Target, a DUF1659 domain-containing protein from Acetobacterium: MALTTNPLGKKMQLRSNHGMVGGKEKITARTYNDVRAAATDQDIYDVAQIIAGLQQPTLEEVIKHDLSLLLSV

Starting design, an 83-residue minibinder: MTVEQLKALLKALAKEDDEDGESDGEFDVSGLSSDAVLKIYRAMKGLKKIMPPGASLKKMKAALRDIAEDDPELKEVVKKVLS

The two are predicted to dock like this:
Amino acid sequence: MALTTNPLGKKMQLRSNHGMVGGKEKITARTYNDVRAAATDQDIYDVAQIIAGLQQPTLEEVIKHDLSLLLSV
Amino acid sequence: MTVEQLKALLKALAKEDDEDGESDGEFDVSGLSSDAVLKIYRAMKGLKKIMPPGASLKKMKAALRDIAEDDPELKEVVKKVLS
């Protein structure tokens, strides 16, 4: 039995801090679902910073999701 | 860079990865803030770098709309690019 792993792609999640809203910090998360598997962590982070620069809130975290297909051949 | 140049770049991003860092155009804004056009241009180039070639036009459109959702000036640039 041979198990193979095929990359399906990546997602990046941007968690941003909008500051105080109604007396509480407002944190939002936006997920970009169509990131190619070959994209490096640096590429992903660079794009996250560009997006954050276009929007008001402060970028708190960038979370990468790696997706892979496991196949038994 | 003009709206027409942005449209051409969007079409190129949907087609294939390309060495687009040597664009001939300068930022040339007519009726729009050059800052807004530049911001959209940077977002498009960044997304091109990380999105799958050929399959991404619909996703690129959605991403651009999401990025510009809270800024009327950016929304107008994106609207013209996507038209």

The site on the target combines helical residues (including D43, V47, I50, I51 and L54), strand residues (M12, L14, R30, Y32) and loops around V35 and Q56. All structures and binding effects here come from computation, not measurement. Each variant is built on the best design so far, the baseline, and edits always refer to binder positions.

We begin with G46A in helix 2 and I67H in helix 3. The starting design has no reliable docked position, so the old contacts are unknown. The variant gives a large gain in predicted affinity. A46 rests against target V47 and I50, while H67 contacts target Y32 and I51 and hydrogen-bonds to Y32 and Q55. Alanine plausibly adds a small nonpolar surface, and histidine offers polar atoms that isoleucine's side chain lacks. Both are kept.

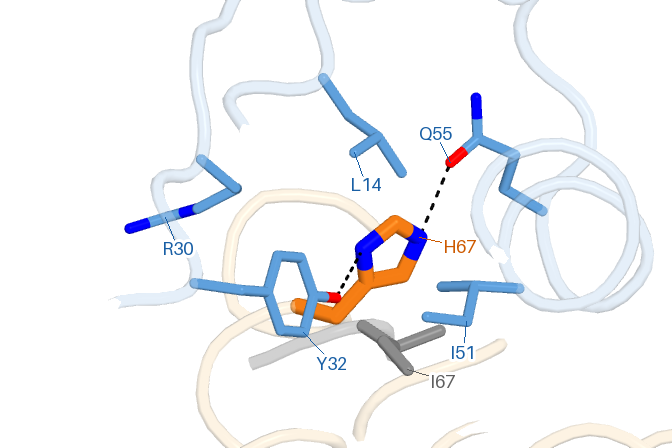
I67H near target Y32, I51 and Q55, with the old binder laid onto the new pose (old side chain gray, new orange, target residues blue). The close-ups each come from a single predicted structure, whose polar contacts are dashed; some don't hold up in repeat predictions, and the text doesn't count them.

Next come K15E, at a position without steady contact, and L47I, whose leucine touches target Y32 and I51. When they are introduced, predicted binding is greatly weakened. I47 keeps only target I51, and binder I50 loses target A39 and I44. Branching nearer the backbone may unsettle helix 2, though the charge reversal could also contribute.

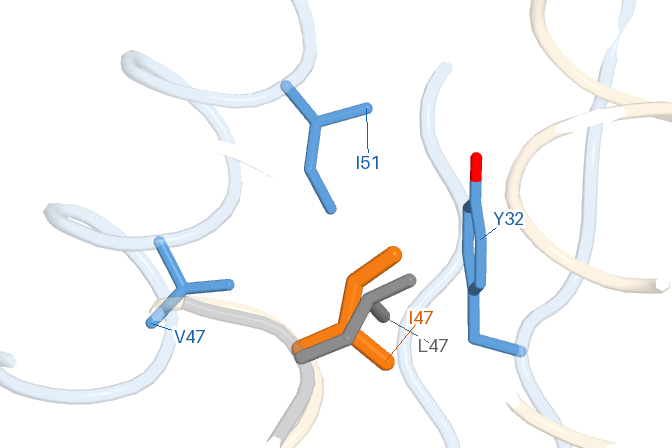
L47I beside target Y32, V47 and I51.

A43V enlarges an alanine lying against target L54, and D71N neutralizes an aspartate that grazes target Q55, Q56 and P57. If you make both, predicted binding drops sharply. No convincing complex forms; crowding at target L54 is one possible cause.

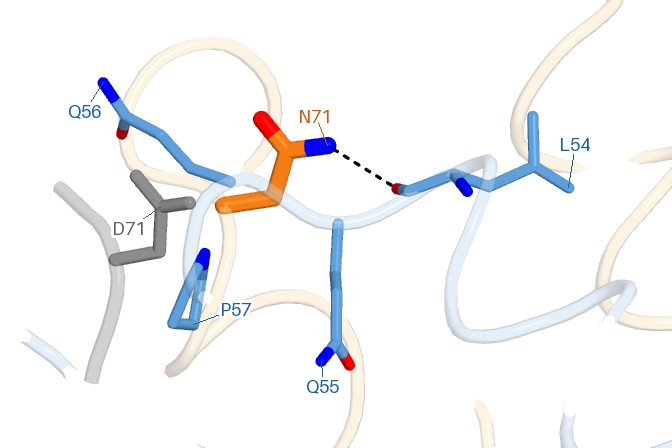
D71N near target L54 through P57.

Now take I50D and D70Y. Binder I50 nestles among target V35, A39, D43, I44 and V47, and D70 forms a salt bridge with target R30. The predicted effect is strongly detrimental, and docking becomes uncertain. Burying a carboxylate near target D43 is probably costly, and tyrosine cannot keep the salt bridge.

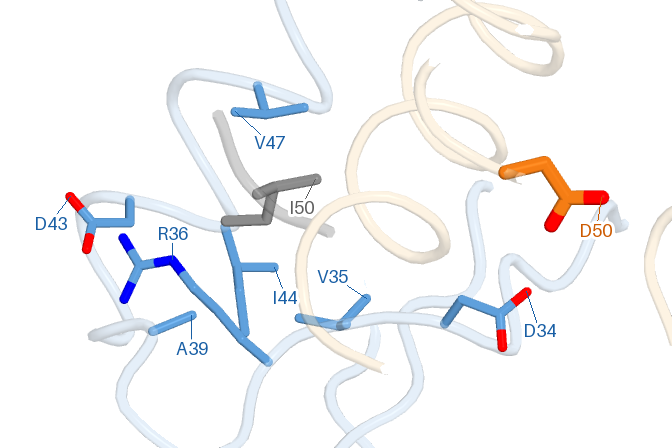
I50D laid onto the earlier pose, among target V35, A39, D43 and V47.

V3L changes a residue with no regular target partner, and A63I an alanine touching target Y32. The computed verdict is stabilizing for binding. I63 still meets that tyrosine, and binder D66 now hydrogen-bonds to it and contacts target R30, although helix 2 loses some contacts. The larger side chain may cover the aromatic ring better. Both edits join the baseline.

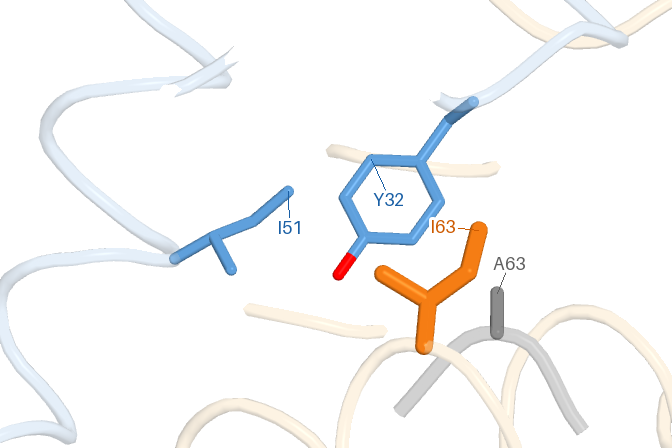
A63I beside target Y32 and I51.

I63A and H67I restore two starting residues. Binder I63 and H67 both touch target Y32, and the histidine also reaches target L14, I51 and Q55. Together the edits produce a loss in predicted binding. A63 only brushes target Y32, and I67 lies against it without a hydrogen bond, suggesting a looser hold on this ring.

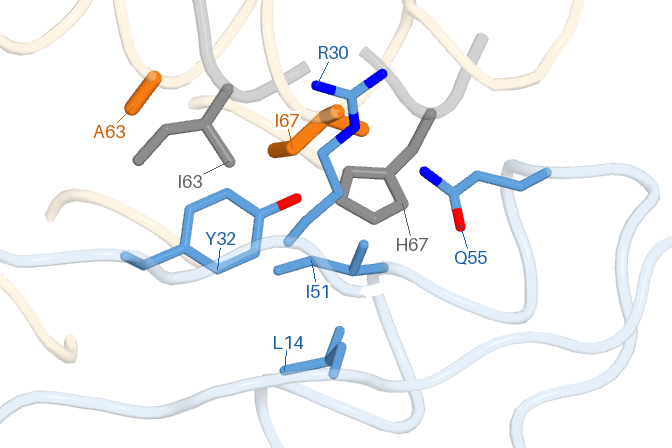
H67I and I63A around target Y32, I51 and Q55.

A46T alters the alanine against target V47 and I50, while I50Y replaces the isoleucine in the pocket lined by target M12, V35 and V47. The variant shows a large loss in predicted affinity. It has no dependable binding mode, perhaps because one or both side chains are too bulky.

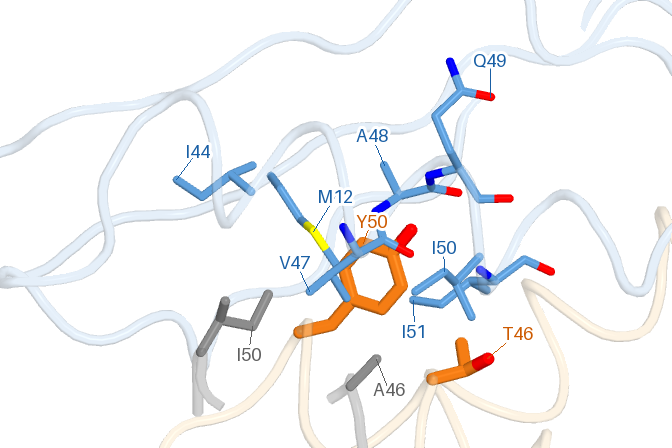
I50Y and A46T laid onto the earlier pose, near target M12, V47 and I50.

A46S changes the same alanine, and E69V a glutamate that skims target R30. With both introduced, modelled binding is weakened. S46 retains target V47 and I50, while V69 has no lasting contact. A hydroxyl may suit that nonpolar patch poorly, or the negative charge near the arginine may be missed.

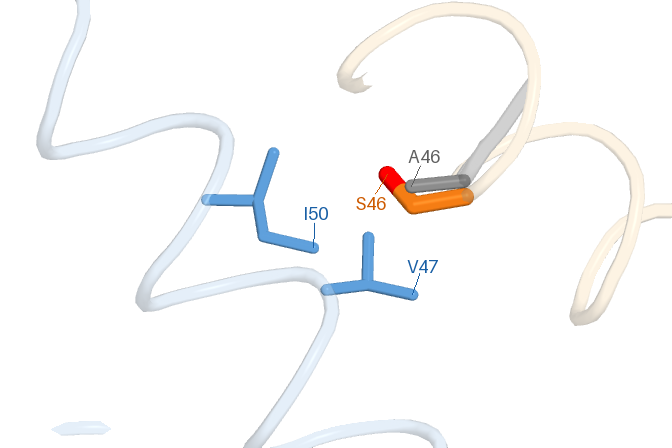
A46S against target V47 and I50.

S34P falls outside the contact surface, and D70T replaces an aspartate now resting on target Q56. Make these edits and predicted binding stays about level. T70 only grazes that glutamine. A salt bridge forms between binder K49 and target D43 as one between binder D66 and target R30 disappears, possibly an even trade. Neither edit is kept.

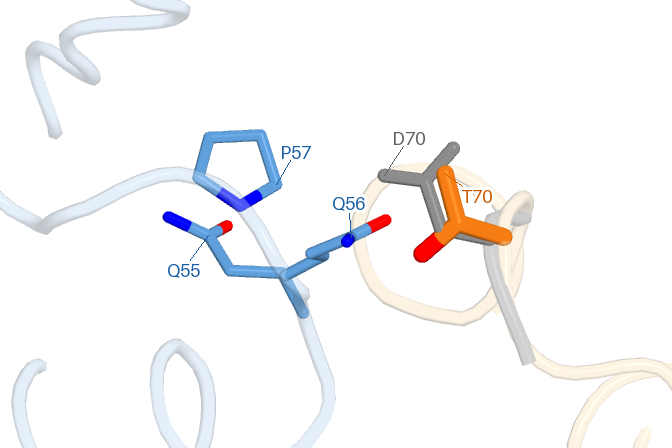
D70T near target Q55, Q56 and P57.

Consider L47W and I63V, whose old side chains touch target I51 and Y32 respectively. The effect on computed binding is highly unfavorable. The binder finds no settled position. Tryptophan may be too large here, though the shorter valine could share responsibility.

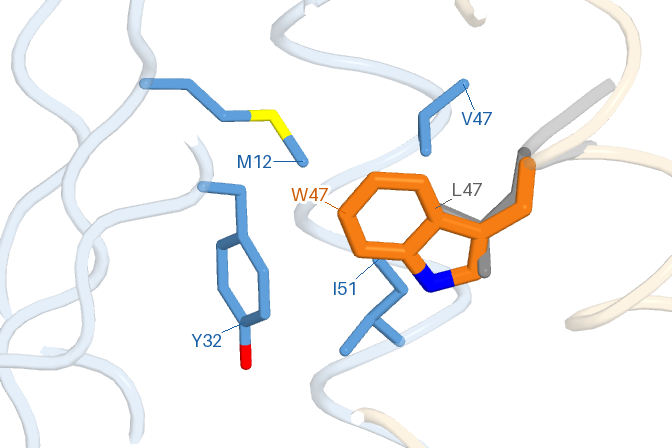
L47W among target M12, Y32, V47 and I51.

I50V shortens the residue in the target's V35 pocket, and H67I replaces the hydrogen-bond partner of target Y32 and Q55. The predicted verdict is strongly destabilizing. No reliable complex emerges, plausibly because two anchors are disturbed at once.

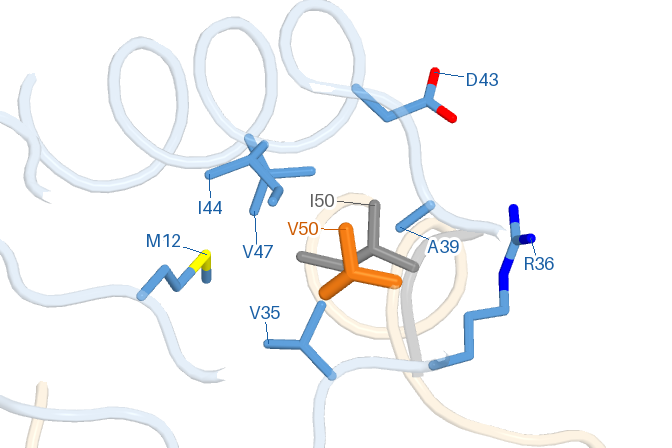
I50V among target M12, V35, A39 and V47.

A55V, at a loop position lacking steady contact, is paired with D70T, at the aspartate on target Q56. The pair produces a gain in predicted binding. T70 hydrogen-bonds to the backbone of target Q56 and contacts P57, while binder A43 and L64 meet target L54. V55 finds no partner. Since D70T gave no gain alongside S34P, its value may depend on context. Both edits carry forward.

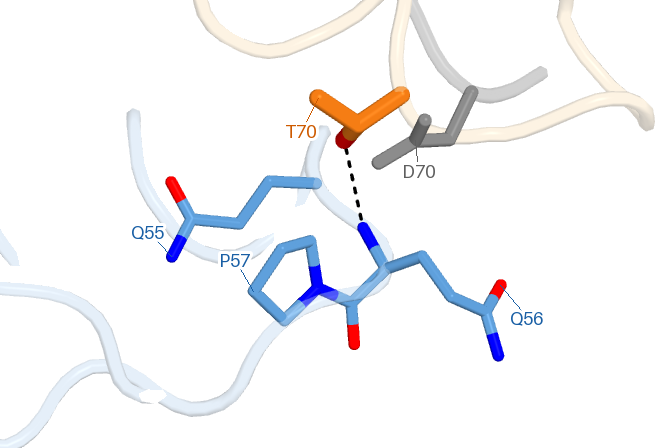
D70T beside target Q55, Q56 and P57.

In K49I and L74F, the lysine has a backbone hydrogen bond with target R36 and the leucine touches target L54. Predicted affinity is roughly at parity. Both contacts survive, suggesting that neither strictly requires the original side chain. The baseline stands.

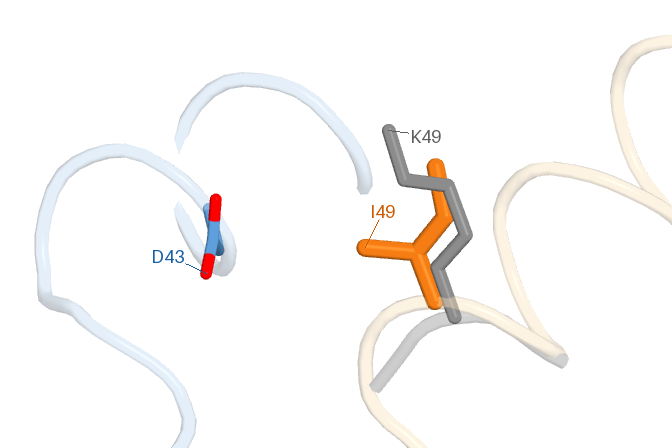
K49I near target D43.

R42K changes an arginine that brushes target I50, and I50L reshapes the binder's pocket residue. When both are introduced, predicted binding is essentially unchanged. L50 keeps the backbone bond to target R36 and trades target A39 for I44, so an aliphatic residue of equal size appears to fit. Neither edit is adopted.

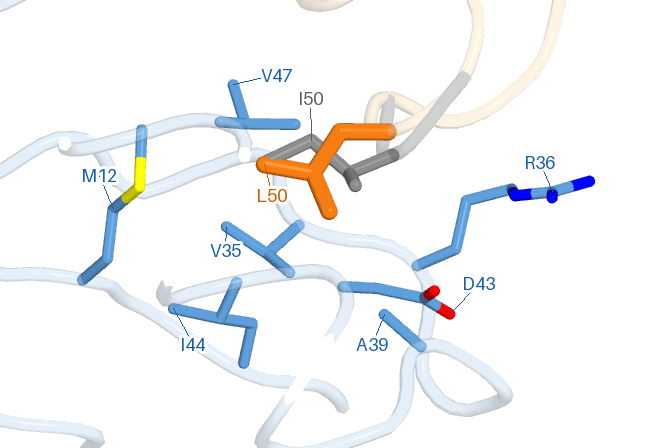
I50L among target M12, V35, I44 and V47.

Now I50L, in that same pocket, accompanies H67I, at the histidine touching target L14, R30, Y32 and I51. If you make these, expected binding falls steeply. L50 has the same partners as in the previous variant, but I67 touches only target I51 and L54, without the hydrogen bonds to Y32 and Q55. The comparison points to the missing histidine as the likely cause.

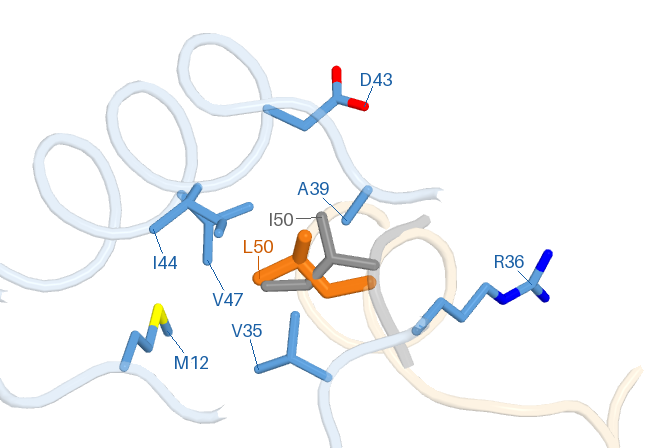
I50L with target V35, R36, D43 and V47.

M51F replaces a methionine against target D34, and V55A reverts a residue with no steady partner. The predicted effect is detrimental. F51 touches target D34 and V35, but binder A43 and L64 lose target L54. A small shift of the binder could be responsible, and either edit might cause it.

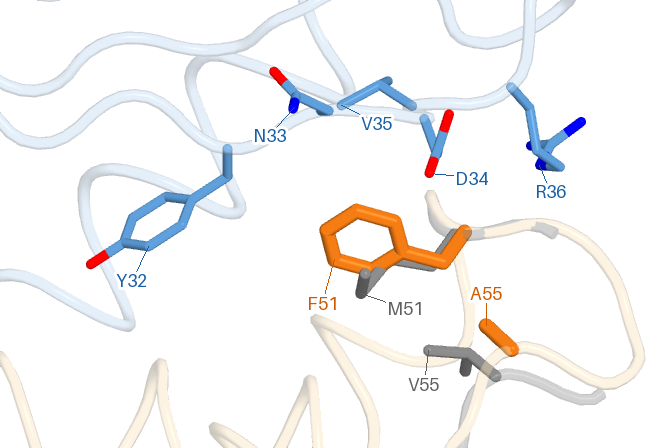
M51F and V55A along target Y32 through R36.

M44F changes a methionine without regular target contact, and P52G a proline lying on target D34 and R36. The computed verdict is stabilizing for binding. F44 gains no partner, G52 just skims target R36, and binder M51 now reaches target V35. The contacts do not clearly explain the gain. Both edits are kept.

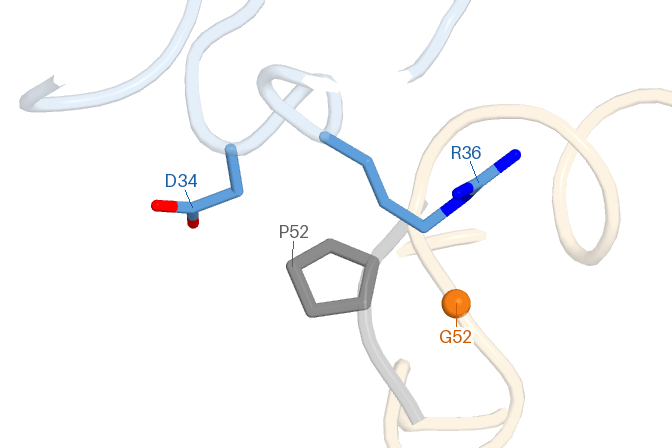
P52G near target D34 and R36.

The best design carries V3L, M44F, G46A, P52G, A55V, I67H, A63I and D70T. It has a confidently modelled interface and is predicted to bind far better than the start.

Final design: MTLEQLKALLKALAKEDDEDGESDGEFDVSGLSSDAVLKIYRAFKALKKIMGPGVSLKKMKAILRDHAETDPELKEVVKKVLS

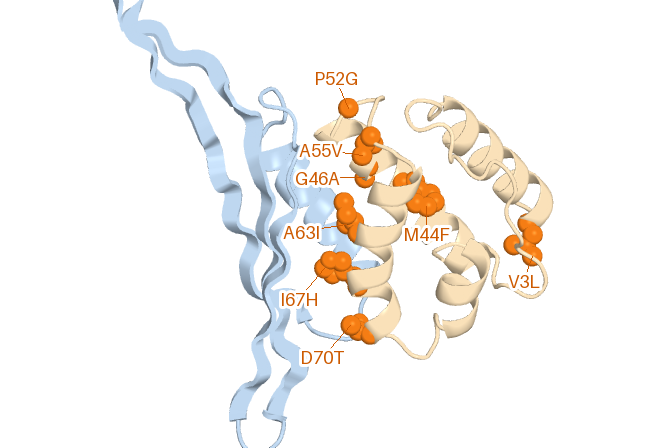
The final complex, with the target pale blue, the binder pale orange and side chains that differ from the start as orange spheres.

For this target, the predictions favor two anchors. Binder position 50 takes a medium aliphatic side chain, isoleucine or leucine, in the pocket of target M12, V35 and V47, with its backbone bonded to target R36. Position 67 takes histidine, which combines packing with hydrogen bonds to target Y32 and Q55.

Around these, the favored binder has alanine at 46 against target V47, isoleucine at 63 on target Y32, and threonine at 70 by the backbone of target Q56. Binder K39, I40, L64 and L74 surround target L54, and binder K49 and K59 pair with target D43 and D34 respectively.

The predictions argue against aspartate, tyrosine or valine at binder position 50, isoleucine at 67, hydroxyl side chains at 46, and isoleucine or tryptophan in place of L47. Because the edits come in pairs, these preferences are inferences, best supported at positions 50 and 67.